Researcher: A phenylalanine sits on a helix at this site on archease from Synergistales. The target sequence is: MSWKIIDHEADSGFEAHGDTLDELFTESAAAFLFLCSGKSMASLQEEGLGTEFISLKATDLEELVVSWLNEILFLAETRLFFFVPSVVKVRTSPLSLYAEGLAAPCGTGALPVKAATYSGLAVQNVPAPYLRMIVDM

The starting minibinder is: QGYRFAYSGDPDDAALNDRIFPLVYLASKVKDKEDIRRYYNQARVLAQRLKSERVRAAYANRIARKLAQ

Co-folded model of the target and the binder:
């Protein structure tokens, strides 16, 4: 499992790989949180307070990943913490996500990320779990 | 949720947010369309009182998108 940042003019994006959808969605959160905070998962985990949960349903993988990352962003925007996942479980029948994580405080300043989007989105489970996304910054 | 909100913002906004976020969360989980609309509308009215433009806009945008569905 891994992720890396993709440079793209005024916006940035990322690629992620996993052996499972659980790992892929964990790596997607790590990449997205790095774009939001400039911090690694390890750094955010050290700052973590209390336990939080995310539960989502979707009709396809594209909707699931966009909803996942936008929920993380929504928490940062409204509740002033980064959701740092410790457990991510993705089910495929029906398609859903459950996550448990720590709340890492974020500042009140402007966030550099505006949205996770469908633009340039590729997400798949087969032949191997893979994600690529351009993030609206 | 089983976590206390971590607030680094204005205390008045923090108190409002403790009332707003549970309504938005509940609206996202219930099935009855009239309950969904009622909870989002209650959240929208409270969110208009937020001092932070960023937090106010985030709630307004989420609620507007959900009510349009």
């Amino acid at each position: 499992m891994s992720w890396k940042i993709i440079d793209h003019e005024a916006d940035s994006g990322f690629e992620a790989h996993g052996d499972t959808l659980d790992e892929l969605f964990t790596e997607s959160a790590a990449a997205f949180l790095f774009l939001c905070s400039g911090k690694s998962m390890a750094s955010l985990q050290e700052e973590g307070l209390g336990t939080e949960f995310i539960s989502l349903k979707a009709t396809d993988l594209e909707e699931l990943v966009v909803s996942w990352l936008n929920e993380i962003l929504f928490l940062a925007e409204t509740r002033l913490f980064f959701f740092v996942p410790s457990v991510v479980k993705v089910r495929t029948s029906p398609l859903s996500l459950y996550a448990e994580g720590l709340a890492a405080p974020c500042g009140t300043g402007a966030l550099p990320v505006k949205a996770a989007t469908y633009s340039g989105l590729a997400v798949q489970n087969v032949p191997a779990p893979y994600l690529r996304m351009i993030v609206d910054m | 949720q089983g976590y206390r909100f971590a607030y680094s913002g204005d205390p008045d906004d923090a108190a409002l947010n403790d009332r707003i976020f549970p309504l938005v969360y509940l609206a996202s989980k219930v099935k009855d369309k009239e309950d969904i609309r009622r909870y989002y509308n209650q959240a929208r009215v409270l969110a208009q009182r937020l001092k932070s433009e960023r937090v106010r806009a985030a709630y307004a945008n989420r609620i507007a998108r959900k009510l349009a569905q």

How does it meet that ring?

Modeller: Binder F21, V24, Y59 and R62 surround it, at target F74. Every structure and binding outcome here comes from computation, not experiment. Each round makes swaps in the parent, the best binder so far.

Researcher: Binder V55, in helix 4, rests on target T78. Is binding gained or reduced with V55P?

Modeller: Gained, by prediction, so the swap stays. Proline keeps that contact, and binder R54 now packs against target E77. Proline's rigidity may steady the local backbone.

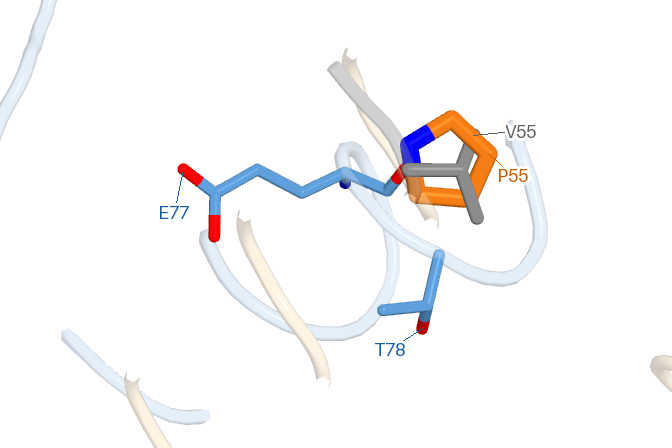
V55P beside target E77 and T78, with the old side chain gray, the new one orange and target residues blue. Here and below, any dashes link polar atoms that lie close in one sampled model; the text counts only contacts that most of the models share.

Researcher: Does P55T, replacing that proline on target T78, compromise binding?

Modeller: Yes, severely, in the model. Threonine touches target T78 and hydrogen-bonds to the E77 backbone, but the binder shifts. The added bond apparently cannot make up for the altered fit.

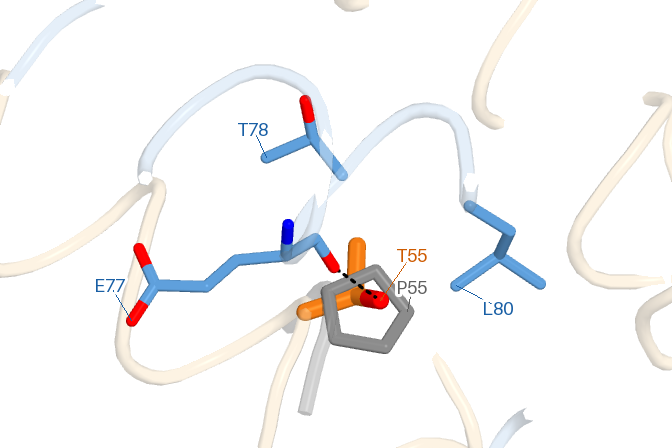
P55T near target E77, T78 and L80.

Researcher: Binder F21, in helix 2, contacts target F74, L75 and R79. R54, in helix 4, contacts target E77, T108 and L111 and hydrogen-bonds to the backbone of A76, G107 and G109. Is F21Y+R54M tighter or looser?

Modeller: Predicted tighter, and both carry forward. The packing partners remain, while arginine's hydrogen bonds go. Methionine may fill that space without the cost of burying a charge, but neither swap can be credited alone.

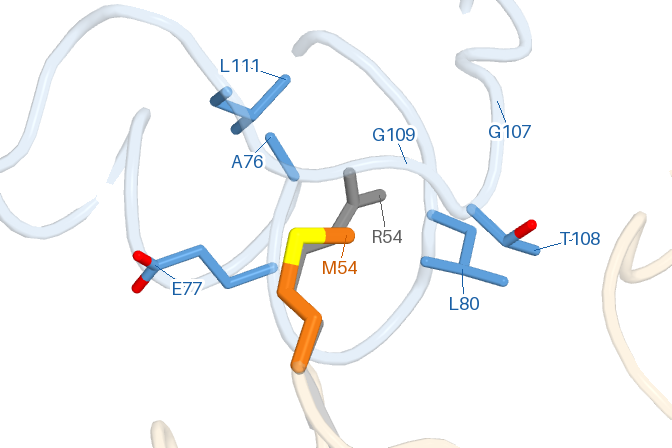
R54M among target E77, T108 and L111.

Researcher: Binder R4, in helix 1, grazes target L49 and G50, while loop residue S52 has no lasting contact. Does R4F+S52L improve complementarity?

Modeller: Yes, modelled binding improves, making this the parent. F4 meets target R79, L52 meets target T108, and binder Y3 gains target A103. Binder F5, Y7 and S8 lose contacts with target A103, R79 and C106, respectively. The new nonpolar packing plausibly outweighs those losses.

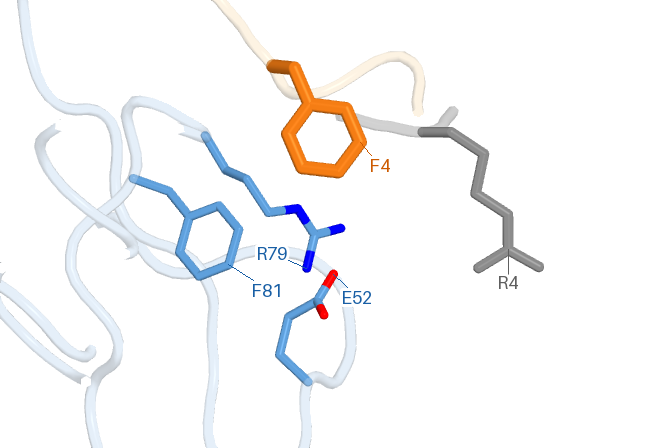
R4F near target E52, R79 and F81.

Researcher: Binder F4 and Y21 share target R79, and Y21 also covers target F74 and L75. Would F4D+Y21K bind any differently?

Modeller: Yes, far more weakly, the prediction says, with no reliable placement. Replacing both rings with charged groups probably strips away useful packing.

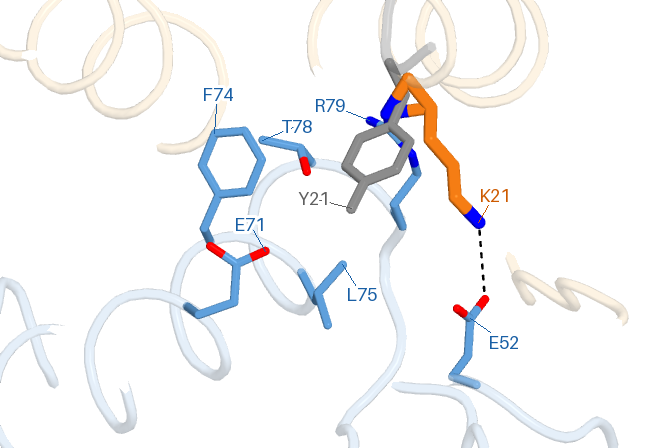
Y21K near target F74, L75 and R79.

Researcher: In helix 4, binder P55 now only brushes target E77 and T78, while Y59 lies against target F74 and T78. With P55R+Y59V as the only difference, would binding remain the same?

Modeller: No, it is expected to fall sharply, and no clear binding mode emerges. Valine may be too short to replace tyrosine, though arginine could contribute.

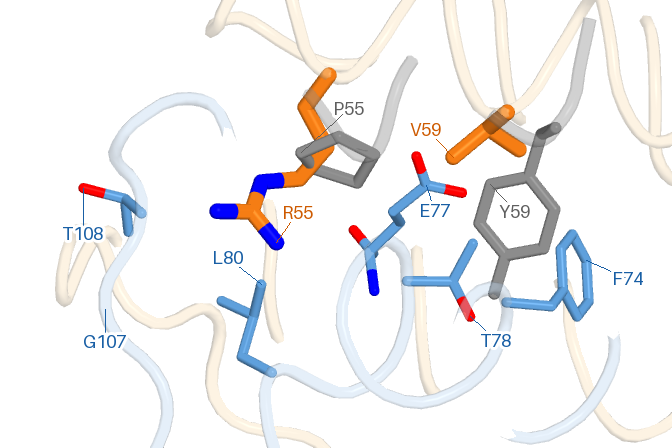
P55R+Y59V near target F74, E77 and T78.

Researcher: Binder F4 leans on target R79, and L52 on target T108. Is binding gained or reduced with F4L+L52A?

Modeller: Reduced, as computed. Neither replacement holds a contact, and binder Y3 loses target A103, although binder Y7 and S8 regain their earlier partners. The smaller side chains presumably lack the reach.

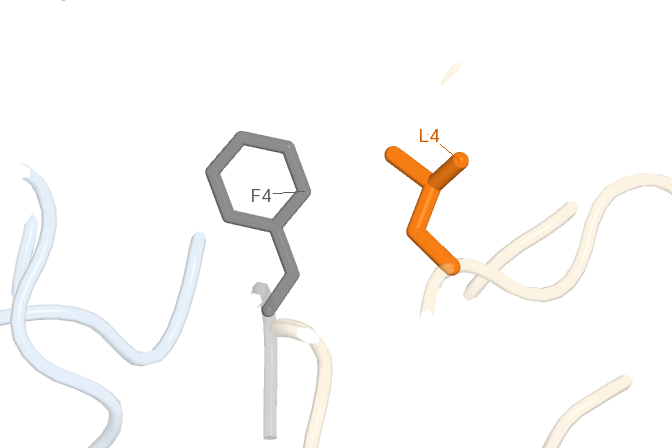
F4L, with no target residue close enough to draw.

Researcher: Binder F5, in helix 1, touches target L49 and P105. Does F5W compromise binding?

Modeller: No, predicted binding roughly matches the parent, which stays. Tryptophan makes no persistent contact, suggesting that this position's packing is dispensable.

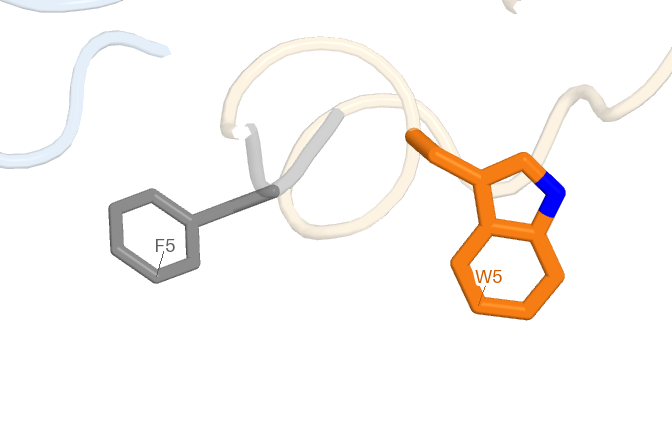
F5W, with no target residue close enough to draw.

Researcher: F4L+F5I replaces the ring on target R79 and the ring on target L49 and P105. Tighter or looser?

Modeller: Looser, in the model. Both replacements merely skim the target around E52 and R79, and binder Y3 loses target A103. Both F4L variants fare worse, which points toward position 4 without isolating it.

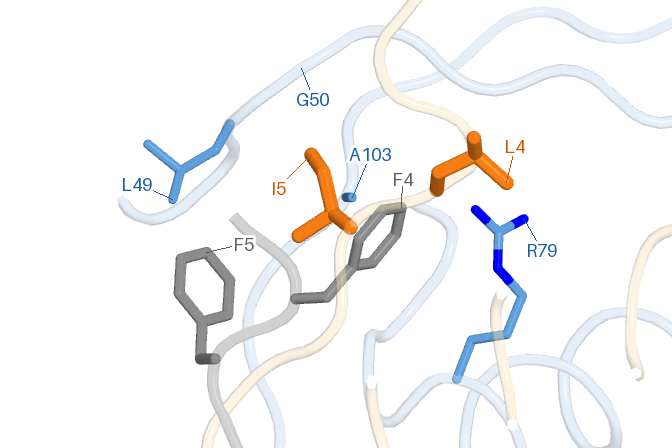
F4L+F5I near target L49, R79 and A103.

Researcher: Binder F4 still meets target R79, and Y59 spans target F74 and T78. Does F4Y+Y59I improve complementarity?

Modeller: No, computed binding worsens greatly, leaving the placement uncertain. Losing the ring at 59 is the more drastic change and the likelier cause, but the added hydroxyl at 4 may matter too.

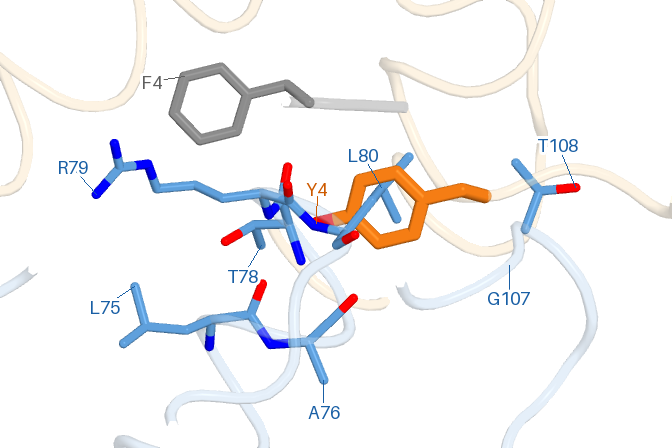
F4Y near target T78, R79 and L80.

Researcher: Would P55R alone, replacing proline's light touch on target E77 and T78, bind any differently?

Modeller: Yes, more weakly, by prediction. Arginine hydrogen-bonds to the target T78 backbone and contacts T78 and L80, but binder Y3 loses target A103 and Y7 loses target L80. As with threonine, a new bond seems not to repay a disturbed fit. The drop is milder than with P55R+Y59V, implicating Y59V there.

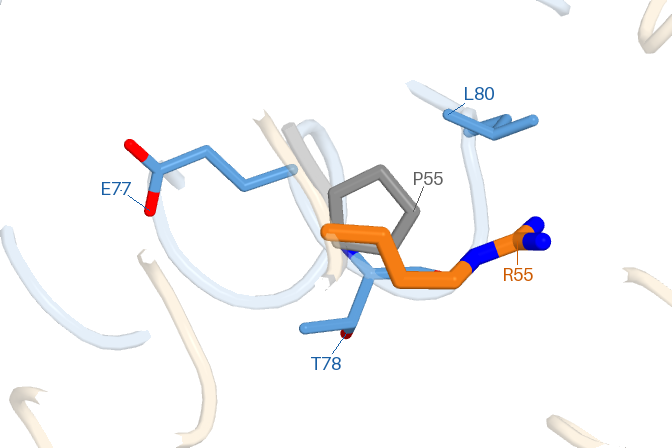
P55R beside target E77, T78 and L80.

Researcher: Binder M54 nestles among target E77, T108 and L111. If M54H were the only difference, would binding remain the same?

Modeller: No, predicted binding drops steeply, with no dependable complex. A rigid, polar ring may not fit where the flexible chains of methionine and arginine do.

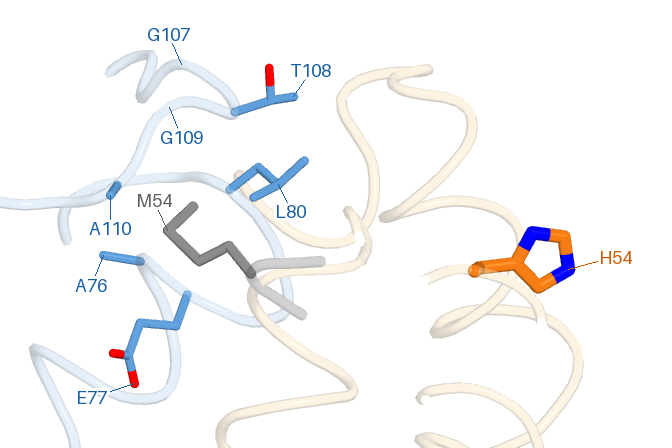
M54H near target E77, T108 and G109.

Researcher: Binder R62, in helix 4, forms a salt bridge with target E71 and lies against F74. Is binding gained or reduced with R62Y?

Modeller: Greatly reduced in the model, which finds no convincing arrangement. Tyrosine cannot supply the positive charge, so the lost salt bridge is a likely cause.

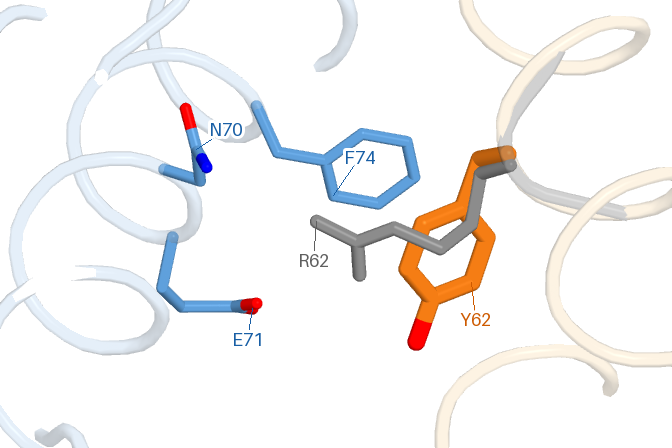
R62Y beside target N70, E71 and F74.

Researcher: Binder Y7, in helix 1, hydrogen-bonds to the target T78 backbone and touches L80. Does Y7F+R62Y, which also replaces the arginine on target E71 and F74, compromise binding?

Modeller: Yes, heavily, as predicted without a trustworthy placement. R62Y does that alone, so this says little about Y7F.

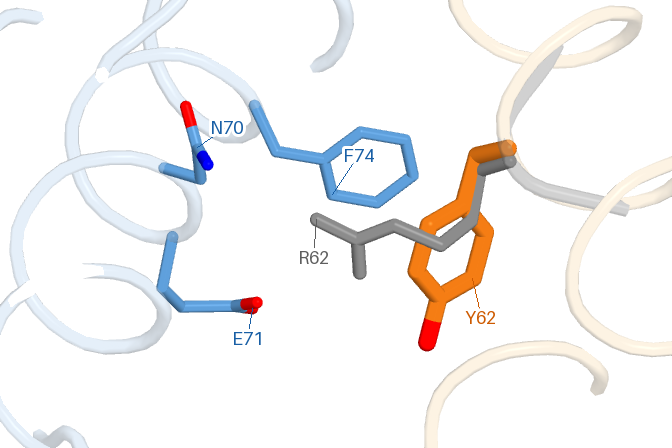
R62Y, from Y7F+R62Y, near target N70, E71 and F74.

Researcher: Y59S replaces only the ring over target F74 and T78. Is it tighter or looser than the parent?

Modeller: Predicted far looser, with no settled binding mode. This isolates binder Y59, whose broad ring probably covers surface that serine cannot reach.

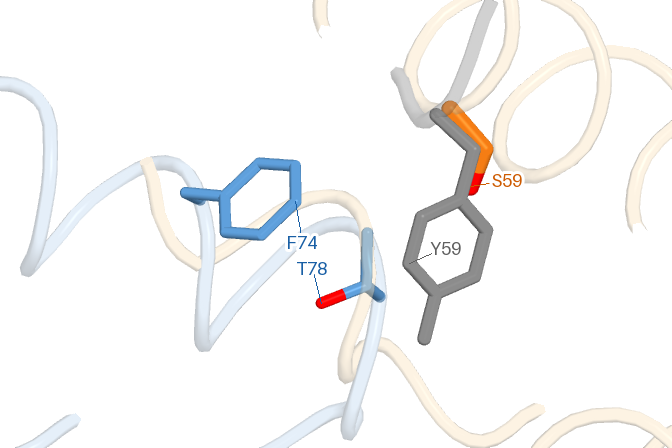
Y59S beside target F74 and T78.

Researcher: In helix 1, binder G2 has no stable contact, and F5 touches target L49 and P105. Does G2S+F5E improve complementarity?

Modeller: Predicted binding does improve, and both swaps are kept. Neither new residue holds a target contact, so the contacts don't explain the gain.

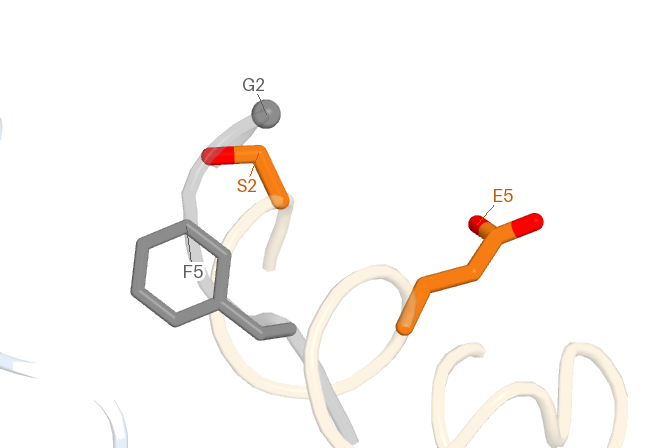
G2S+F5E, with no target residue close enough to draw.

Researcher: Binder Y7 now contacts target L80, F81 and P105 and hydrogen-bonds to the A103 backbone. Binder A58, in helix 4, sits against target E77. Would Y7F+A58L bind any differently?

Modeller: Yes, much more weakly in the model, with its position unresolved. Phenylalanine lacks the hydrogen-bonding hydroxyl, and leucine may crowd target E77. Either could be responsible.

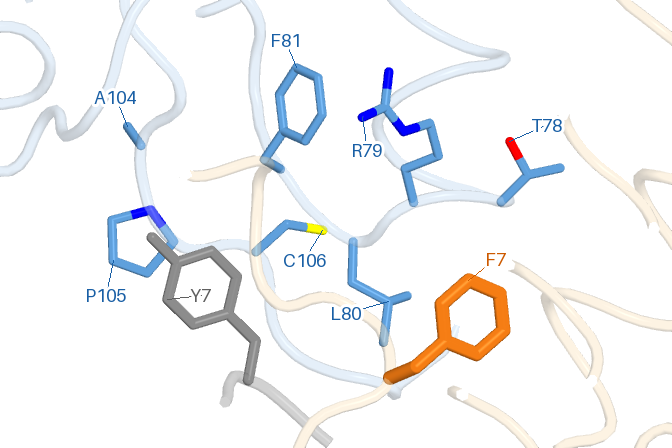
Y7F near target L80, F81 and P105.

Researcher: Binder N17, in helix 2, hydrogen-bonds to the target T78 backbone, and P55 grazes target E77 and T78. With only N17L+P55S changed, would binding remain the same?

Modeller: No, a large decrease is predicted, with no reliable docking. Leucine's side chain cannot make that bond, and serine may loosen the backbone, but their effects aren't separated.

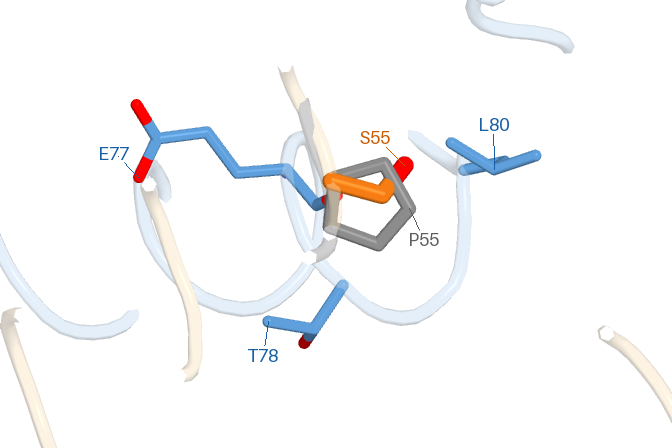
P55S near target E77, T78 and L80.

Researcher: Binder Y7 keeps its hold on target L80, F81, P105 and A103, and Y59 on target F74 and T78. Is binding gained or reduced with Y7F+Y59R?

Modeller: Sharply reduced, as computed, and no clear complex emerges. That fits the other losses of the ring at 59, while Y7F's share remains unknown.

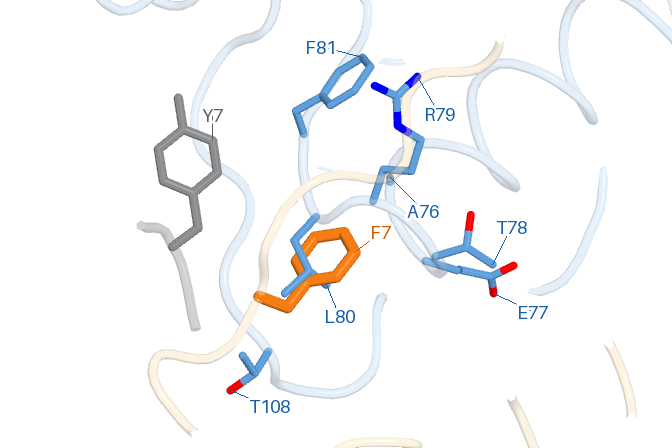
Y7F near target T78, L80 and F81.

Researcher: Which design is best overall?

Modeller: The one carrying G2S+R4F+F5E+F21Y+S52L+R54M+V55P, predicted to bind far better than the start, with a confidently modelled interface: QSYFEAYSGDPDDAALNDRIYPLVYLASKVKDKEDIRRYYNQARVLAQRLKLEMPRAAYANRIARKLAQ

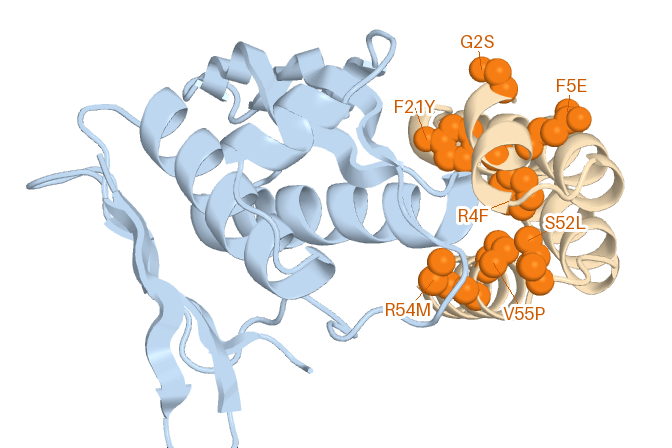
The final complex, with the target pale blue, the binder pale orange and side chains that differ from the start as orange spheres.

Researcher: What does this target want from a binder?

Modeller: The predictions favor enclosing target F74, with tyrosine at binder 59 and an arginine at 62 that also pairs with target E71. They favor flexible methionine at 54, against target E77, T108 and L111, and proline at 55. Single swaps support all four.

With less certainty, they favor aromatic rings at binder 4 and 21 against target R79, leucine at 52 on target T108, small alanine at 58, and hydrogen bonds from Y7 and N17 to the target backbone. Binder Y3, V24 and K29 also make contacts but are never varied, and position 5 needs no ring.

The predictions disfavor removing the ring at 59 or the charge at 62, histidine at 54, charges at 4 and 21 together, and trading proline at 55 for an extra hydrogen bond.